Biochemist: The target is immunity protein Imm1 from Pseudonocardiaceae: MATLKAIFDRETGARPVLIHTLVELDAFVERVRTLAVAQECPAVAEISHADNPWGHAILEVGIGKERGFVRENSTPMRATGTTTEVADPIVYDDQGTGVDIPAGQEVPLDVVRRVLAAFLAHDARIPEDSPDLHVLS

The starting minibinder is: SLRQEIKDLYGEVQDRVPNPGRVAELYEKFERGELSEDEKWALVAELRAAEEDDDANYLAYLLERQFAEERLAQ

Predicted complex (target, then binder):
């Protein structure tokens, strides 16, 4: 039975949020979304397998008011979005540091929630045939 | 840098962990790049054994991040 851990600031870095169910996952996303709205800047969270983080993919997850992204740190690396990269990058708050995210990786937040649900359901893995992720090259 | 952040935080917590001798031995191996996979897990577990020490637990997280980044850089 997989448990996920999620980190988005120093406090959760020290004491990661444990996620066992879809309800807990949705609550975590809403918690970060509320922060993003309050600070007027979308935030980045790290989500991984609680017990074996480097034996599985680690997700970098962007969460904003209405949009976000997922980047799967694995080999090969995969991300949400499309191949269109013409627009200016979007600044996200990664634990107090602004980071530039390619605009083409942003998707509606419902897509982020769906990708995370798949990660939880498949033991901290996203199926190779996921329609939401594309290999980065 | 992540390595400098790790080094600074280790200096703060090294004497507050339950088994400081073992942590020091594993940390020295970390600095030399000589940790086996089992030893990486052991170092993280030793730091998390200081259950109420937020800085030791944060150091455990930073090390997990460092190990994941090293794996991807291969």
């Amino acid at each position: 039975m997989a448990t996920l851990k999620a980190i988005f600031d120093r406090e959760t870095g020290a004491r990661p949020v444990l996620i066992h169910t879809l309800v807990e996952l949705d609550a975590f996303v809403e918690r970060v979304r509320t922060l993003a709205v309050a600070q007027e800047c979308p935030a980045v969270a790290e989500i991984s397998h609680a017990d074996n983080p480097w034996g599985h993919a680690i997700l970098e997850v962007g969460i904003g008011k209405e949009r976000g992204f997922v980047r799967e740190n694995s080999t090969p690396m995969r991300a949400t979005g499309t191949t269109t990269e013409v627009a200016d990058p979007i600044v996200y708050d990664d634990q107090g540091t602004g980071v530039d995210i390619p605009a083409g990786q942003e998707v509606p937040l419902d897509v982020v929630r769906r990708v995370l649900a798949a990660f939880l359901a498949h033991d901290a893995r996203i199926p190779e045939d996921s329609p939401d992720l594309h290999v980065l090259s | 840098s992540l390595r400098q952040e790790i080094k600074d935080l280790y200096g703060e917590v090294q004497d507050r962990v339950p088994n400081p001798g073992r942590v020091a031995e594993l940390y020295e191996k970390f600095e030399r790049g000589e940790l086996s996979e089992d030893e990486k897990w052991a170092l993280v577990a030793e730091l998390r054994a200081a259950e109420e020490d937020d800085d030791a637990n944060y150091l455990a997280y930073l090390l997990e991040r460092q190990f994941a980044e090293e794996r991807l850089a291969q």

Structural biologist: Every structure and binding effect we discuss is computed rather than measured.

Biochemist: If the binder adopts D55L in the first round, is it worth keeping?

Structural biologist: No, predicted binding declines sharply. D55, on binder helix 4, forms a salt bridge with target R10. Leucine cannot pair with that charge, which may be why no reliable binding pose emerges.

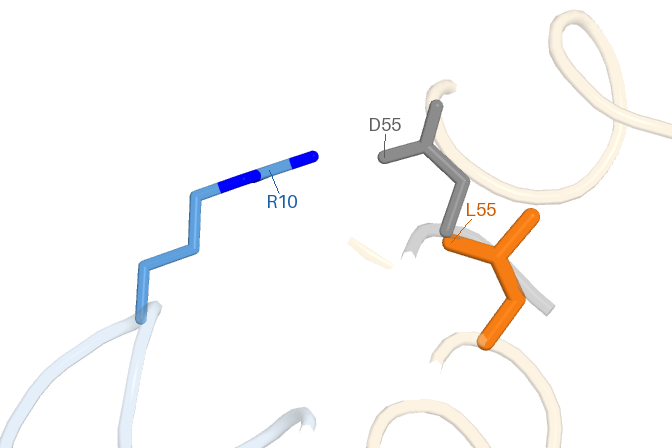
D55L beside target R10, with the old side chain gray, the new one orange and the target blue. In every panel, a dashed line is a polar contact in that particular model; some don't hold up in repeat predictions, and the text doesn't count them.

Biochemist: Does K40S strengthen the binder's hold?

Structural biologist: No, modelled binding gets much weaker, and the binder's placement becomes uncertain. Its K40, on helix 3, only grazes target W54, so the contacts don't explain such a loss.

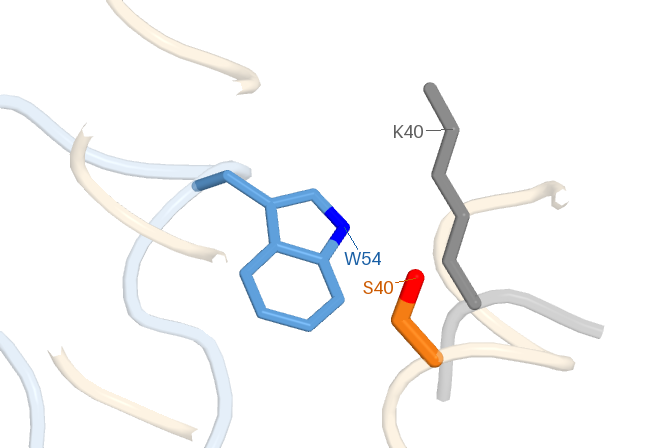
K40S overlaid on the parent's pose, near target W54.

Biochemist: Would K40R with Y58K hurt binding?

Structural biologist: Yes, it's predicted to hurt badly, leaving no dependable pose. Binder Y58, on helix 4, lies against target R10, G13 and A14. Lysine there might repel that arginine, but K40R could also be responsible.

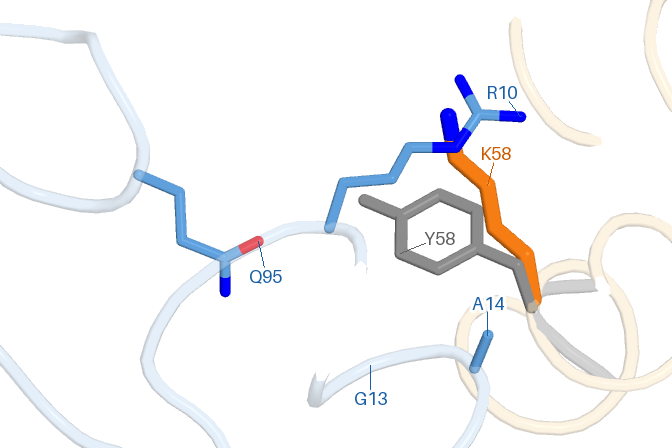
Y58K overlaid on the parent's pose, with target R10, G13, A14 and Q95.

Biochemist: I only have budget for improvements. Does E31Q with W41R qualify?

Structural biologist: It qualifies; predicted binding rises greatly, making this the parent. Binder position 31, on helix 2, makes no lasting contact either way. On helix 3, W41 rests against target D51 and W54, while arginine keeps only W54. That tryptophan also gains a hydrogen bond from binder E37 and packing from binder A68. W41R seems the likelier cause, though neither mutation is tested alone.

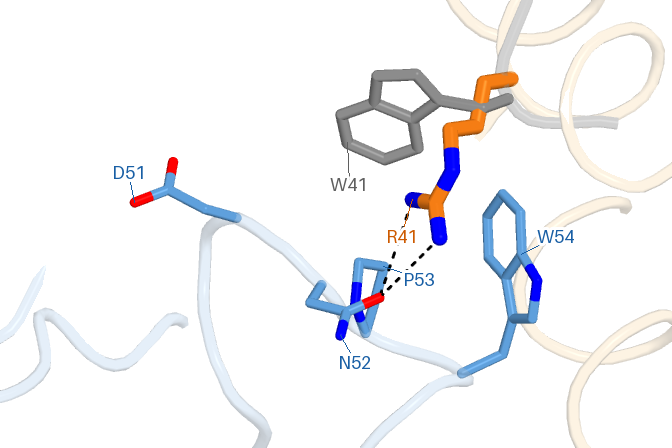
W41R with target D51, N52, P53 and W54.

Biochemist: Does L9Q with K40F reduce affinity?

Structural biologist: Yes, computed affinity drops steeply, with no convincing pose. In the parent, L9 on helix 1 brushes target R10, and K40 now leans on target W54. Either a polar group at 9 or a rigid ring at 40 could be disruptive.

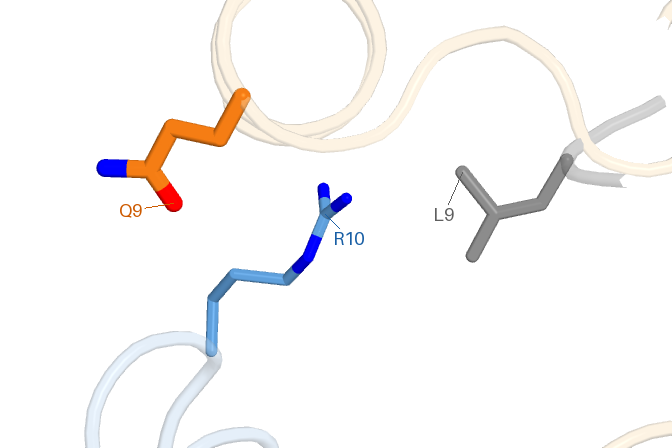
L9Q overlaid on the parent's pose, near target R10.

Biochemist: Would K40I be worth keeping?

Structural biologist: No, expected binding falls heavily, and the binder cannot be placed reliably. Branched isoleucine perhaps cannot lie along target W54 as the long, flexible lysine does.

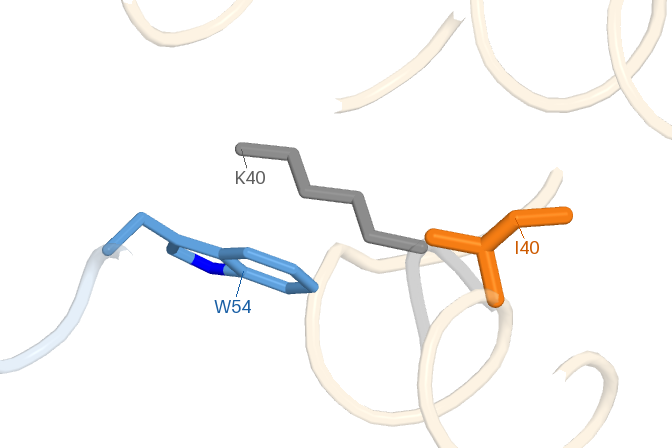
K40I overlaid on the parent's pose, beside target W54.

Biochemist: Does E37R with A68R tighten the hold?

Structural biologist: No, predicted binding weakens. Binder position 68, on helix 4, trades target W54 for packing against target I58 and a salt bridge to target E46. On helix 3, position 37 loses its hydrogen bond to W54, and binder V44 and E64 also leave that ring. The new charge pairing apparently doesn't compensate.

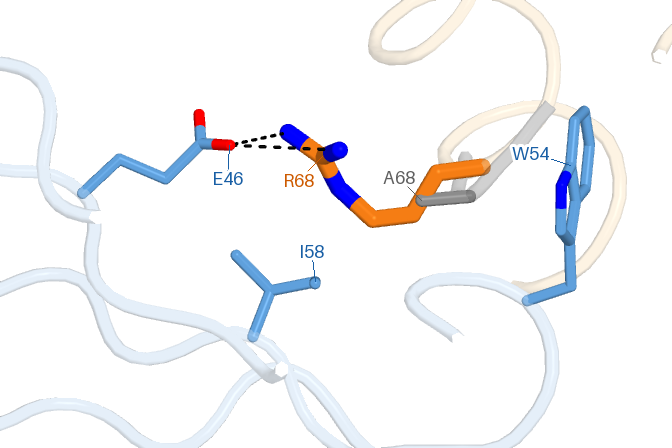
A68R with target E46, W54 and I58.

Biochemist: Would E37D hurt how the binder sticks?

Structural biologist: Yes, it's predicted to hurt. The hydrogen bond to target W54 disappears, perhaps because aspartate is too short in this parent's pose. Binder E52 also loses a salt bridge to target R15.

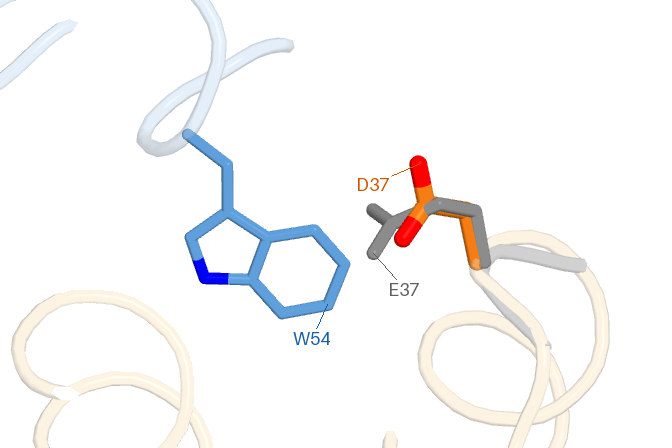
E37D beside target W54.

Biochemist: Does R41K earn a place in my budget?

Structural biologist: It doesn't; computed binding is flat, so the parent stays. Both long, positive side chains rest against target W54. Binder E52 loses its bridge here too, suggesting that bridge matters little.

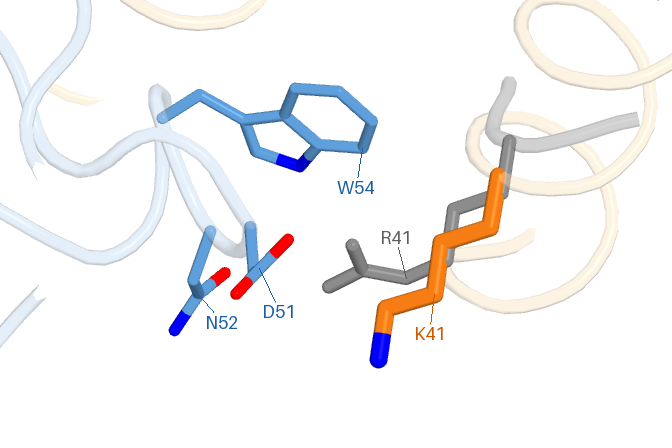
R41K with target D51, N52 and W54.

Biochemist: Does A68F reduce affinity?

Structural biologist: No, it raises predicted affinity and gives us a new parent. Alanine touches only target W54, whereas phenylalanine also reaches target A57, I58 and N73, plausibly burying more nonpolar surface. Binder R65 gains a salt bridge to target E60, although some contacts elsewhere lapse.

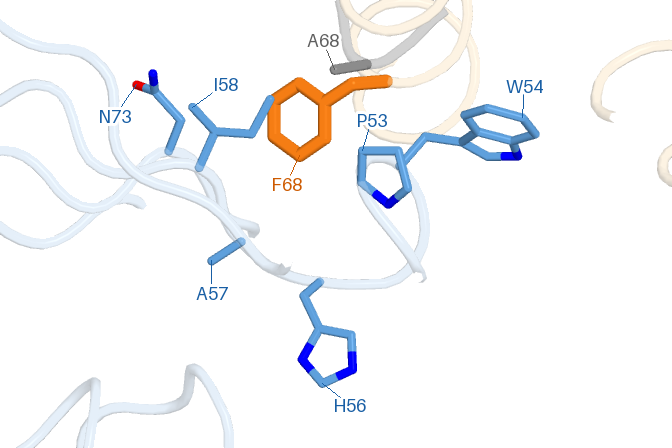
A68F among target W54, A57, I58 and N73.

Biochemist: If we adopt V44I with L72A, is the pair worth keeping?

Structural biologist: No, modelled binding declines greatly. Isoleucine on binder helix 3 meets target W54 more fully than valine does. On helix 4, L72 sits against target S74, while alanine merely skims target T75. Lost packing or crowding at 44 could be responsible.

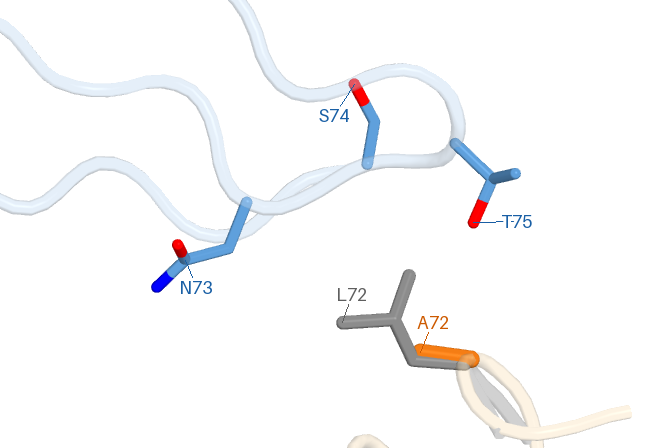
L72A with target N73, S74 and T75.

Biochemist: Does R41H with F68A strengthen binding?

Structural biologist: No, it's expected to weaken. Histidine still contacts target W54, but alanine gives up target A57 and N73. That fits the earlier benefit of phenylalanine, though histidine may contribute.

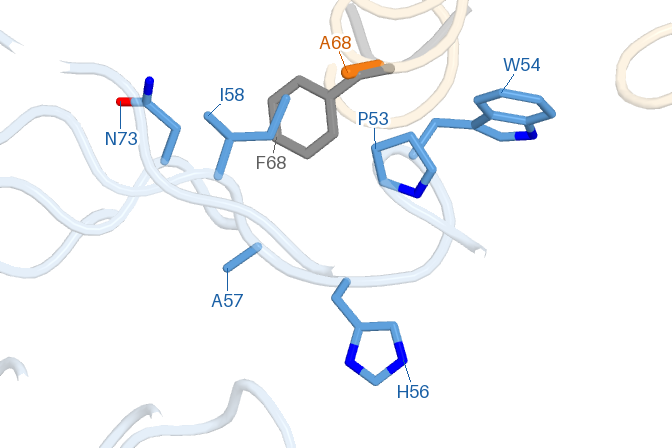
F68A among target W54, A57, I58 and N73.

Biochemist: Would E64D hurt?

Structural biologist: Yes, predicted binding suffers. On binder helix 4, aspartate keeps the salt bridge to target K5 but exchanges packing against target P53 and W54 for hydrogen bonds to W54. Binder E37 loses its own bond there. Glutamate's extra carbon seems to matter even with the charge preserved.

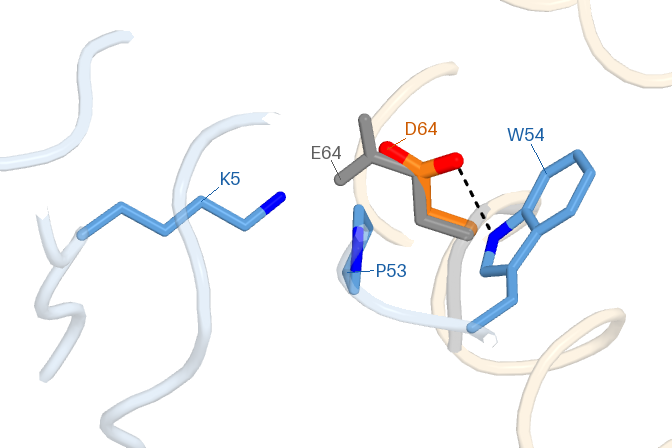
E64D with target K5, P53 and W54.

Biochemist: Does K40I with D54Y qualify for my budget?

Structural biologist: It doesn't; computed binding plunges, with no trustworthy pose. Binder D54, on helix 4, touches target A14 and forms a salt bridge with target R15, which tyrosine cannot do. But K40I alone is very damaging in the previous parent, so we can't single out tyrosine.

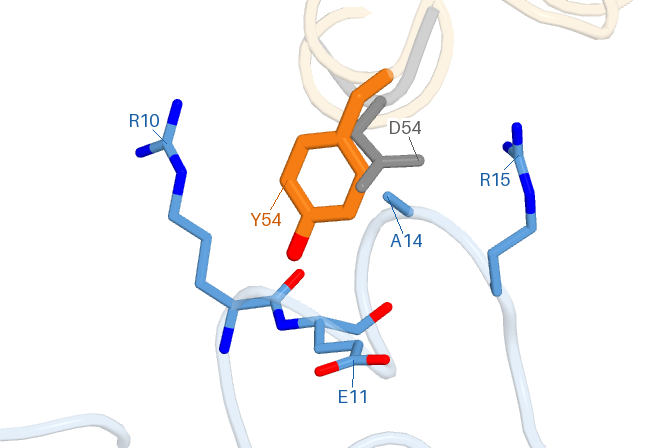
D54Y with target R10, E11, A14 and R15.

Biochemist: Does Y61S with L72F lower affinity?

Structural biologist: Yes, by a lot in the prediction. Binder Y61, on helix 4, lies against target I7, G13 and E46 and hydrogen-bonds to E46; serine retains only G13. Phenylalanine at 72 keeps target S74 and adds N73. The lost tyrosine is the likelier cause, though this round doesn't isolate it.

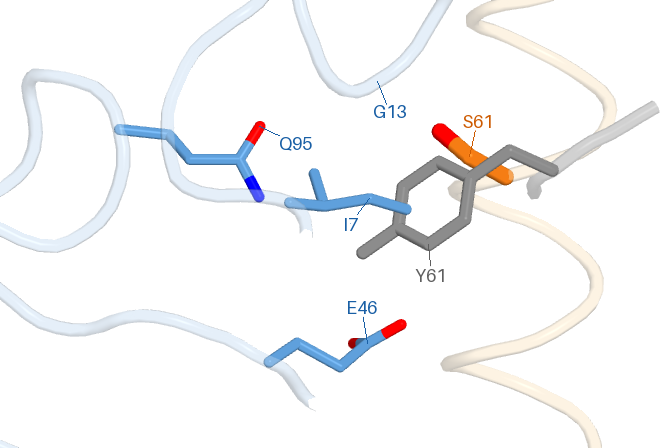
Y61S with target I7, G13, E46 and Q95.

Biochemist: Is D54F worth adopting?

Structural biologist: Not especially; predicted binding barely changes, so it isn't kept. Phenylalanine gives up the bridge to target R15 and spreads across target R10, E11 and A14, apparently an even trade.

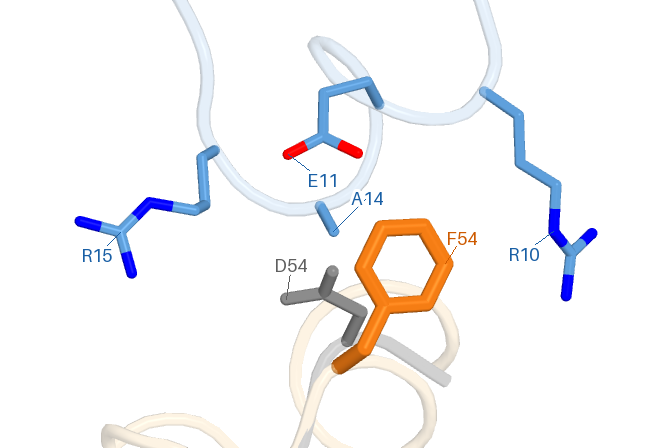
D54F with target R10, E11, A14 and R15.

Biochemist: Does E37D strengthen the current parent's hold?

Structural biologist: No, modelled binding stays roughly level, and glutamate remains. This time aspartate preserves the hydrogen bond to target W54, which may explain why it is tolerated in this parent.

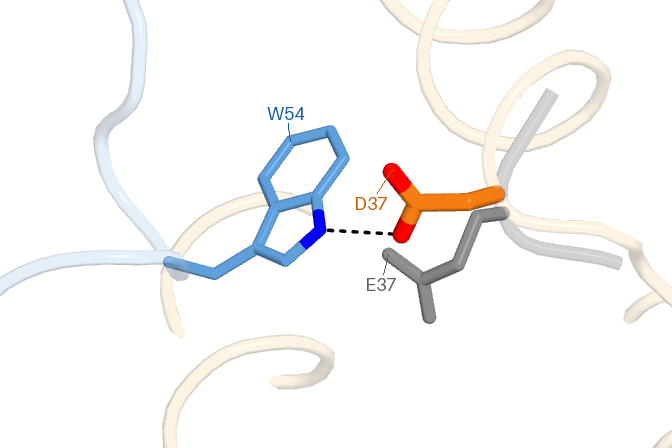
E37D beside target W54.

Biochemist: Would E51D hurt the binder's grip?

Structural biologist: No, no real effect is predicted, and the parent stands. Either residue in this binder loop makes a backbone hydrogen bond with target R15, so side-chain length probably matters little.

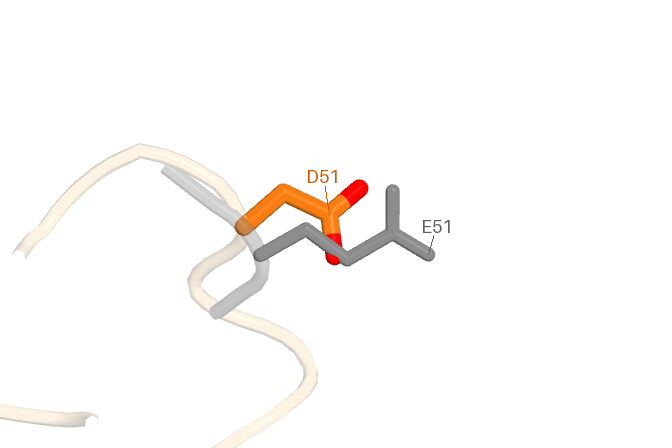
E51D, with no target residue close enough to draw.

Biochemist: Does R41E with E64S qualify as an improvement?

Structural biologist: It doesn't; expected binding goes far down. Both positions still touch target W54, but serine loses the bridge to target K5 and contact with target P53. Binder E37 and K40 also let go of W54. Reversing the charge at 41, near target D51, may add to the damage.

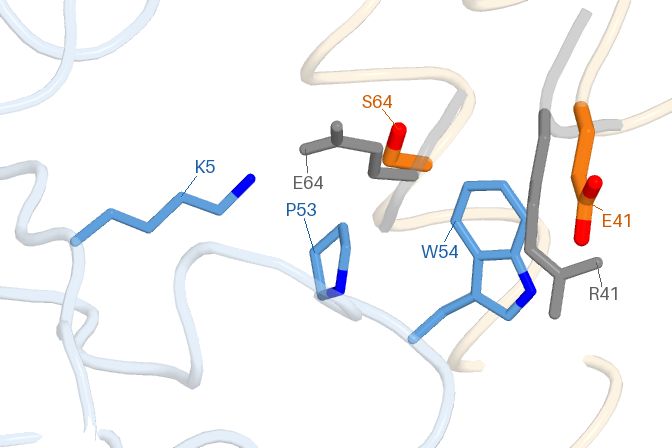
R41E and E64S with target K5, P53 and W54.

Biochemist: Which design comes out best overall?

Structural biologist: The one carrying E31Q, W41R and A68F, with a confidently modelled interface and far better predicted binding than the start: SLRQEIKDLYGEVQDRVPNPGRVAELYEKFQRGELSEDEKRALVAELRAAEEDDDANYLAYLLERQFFEERLAQ

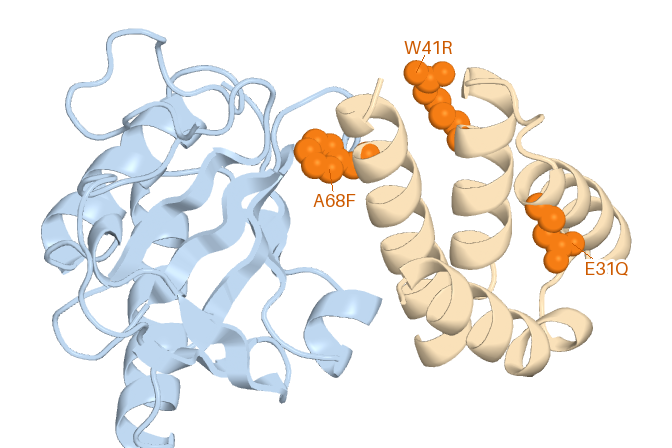
The final complex, with the target pale blue, the binder pale orange and the mutated side chains as orange spheres.

Biochemist: What does this target want from a binder?

Structural biologist: The predictions favor surrounding target W54 from helices 3 and 4. On the binder, that means a hydrogen-bonding acid at 37, lysine at 40, arginine or lysine at 41, phenylalanine at 68, and glutamate at 64, which also pairs with target K5. Binder F67 and R71 contact W54 too, but are untested.

They also favor aspartate at 55 facing target R10. Binder Y58, Y61 and L72 appear to supply useful packing, though that evidence comes from paired mutations. Binder position 54 tolerates phenylalanine, and 51 tolerates aspartate. The predictions argue against replacing the binder's K40, removing the charge at 55, shortening 64 or shrinking the aromatic side chains of helix 4, and against gaining salt bridges at the expense of contact with target W54.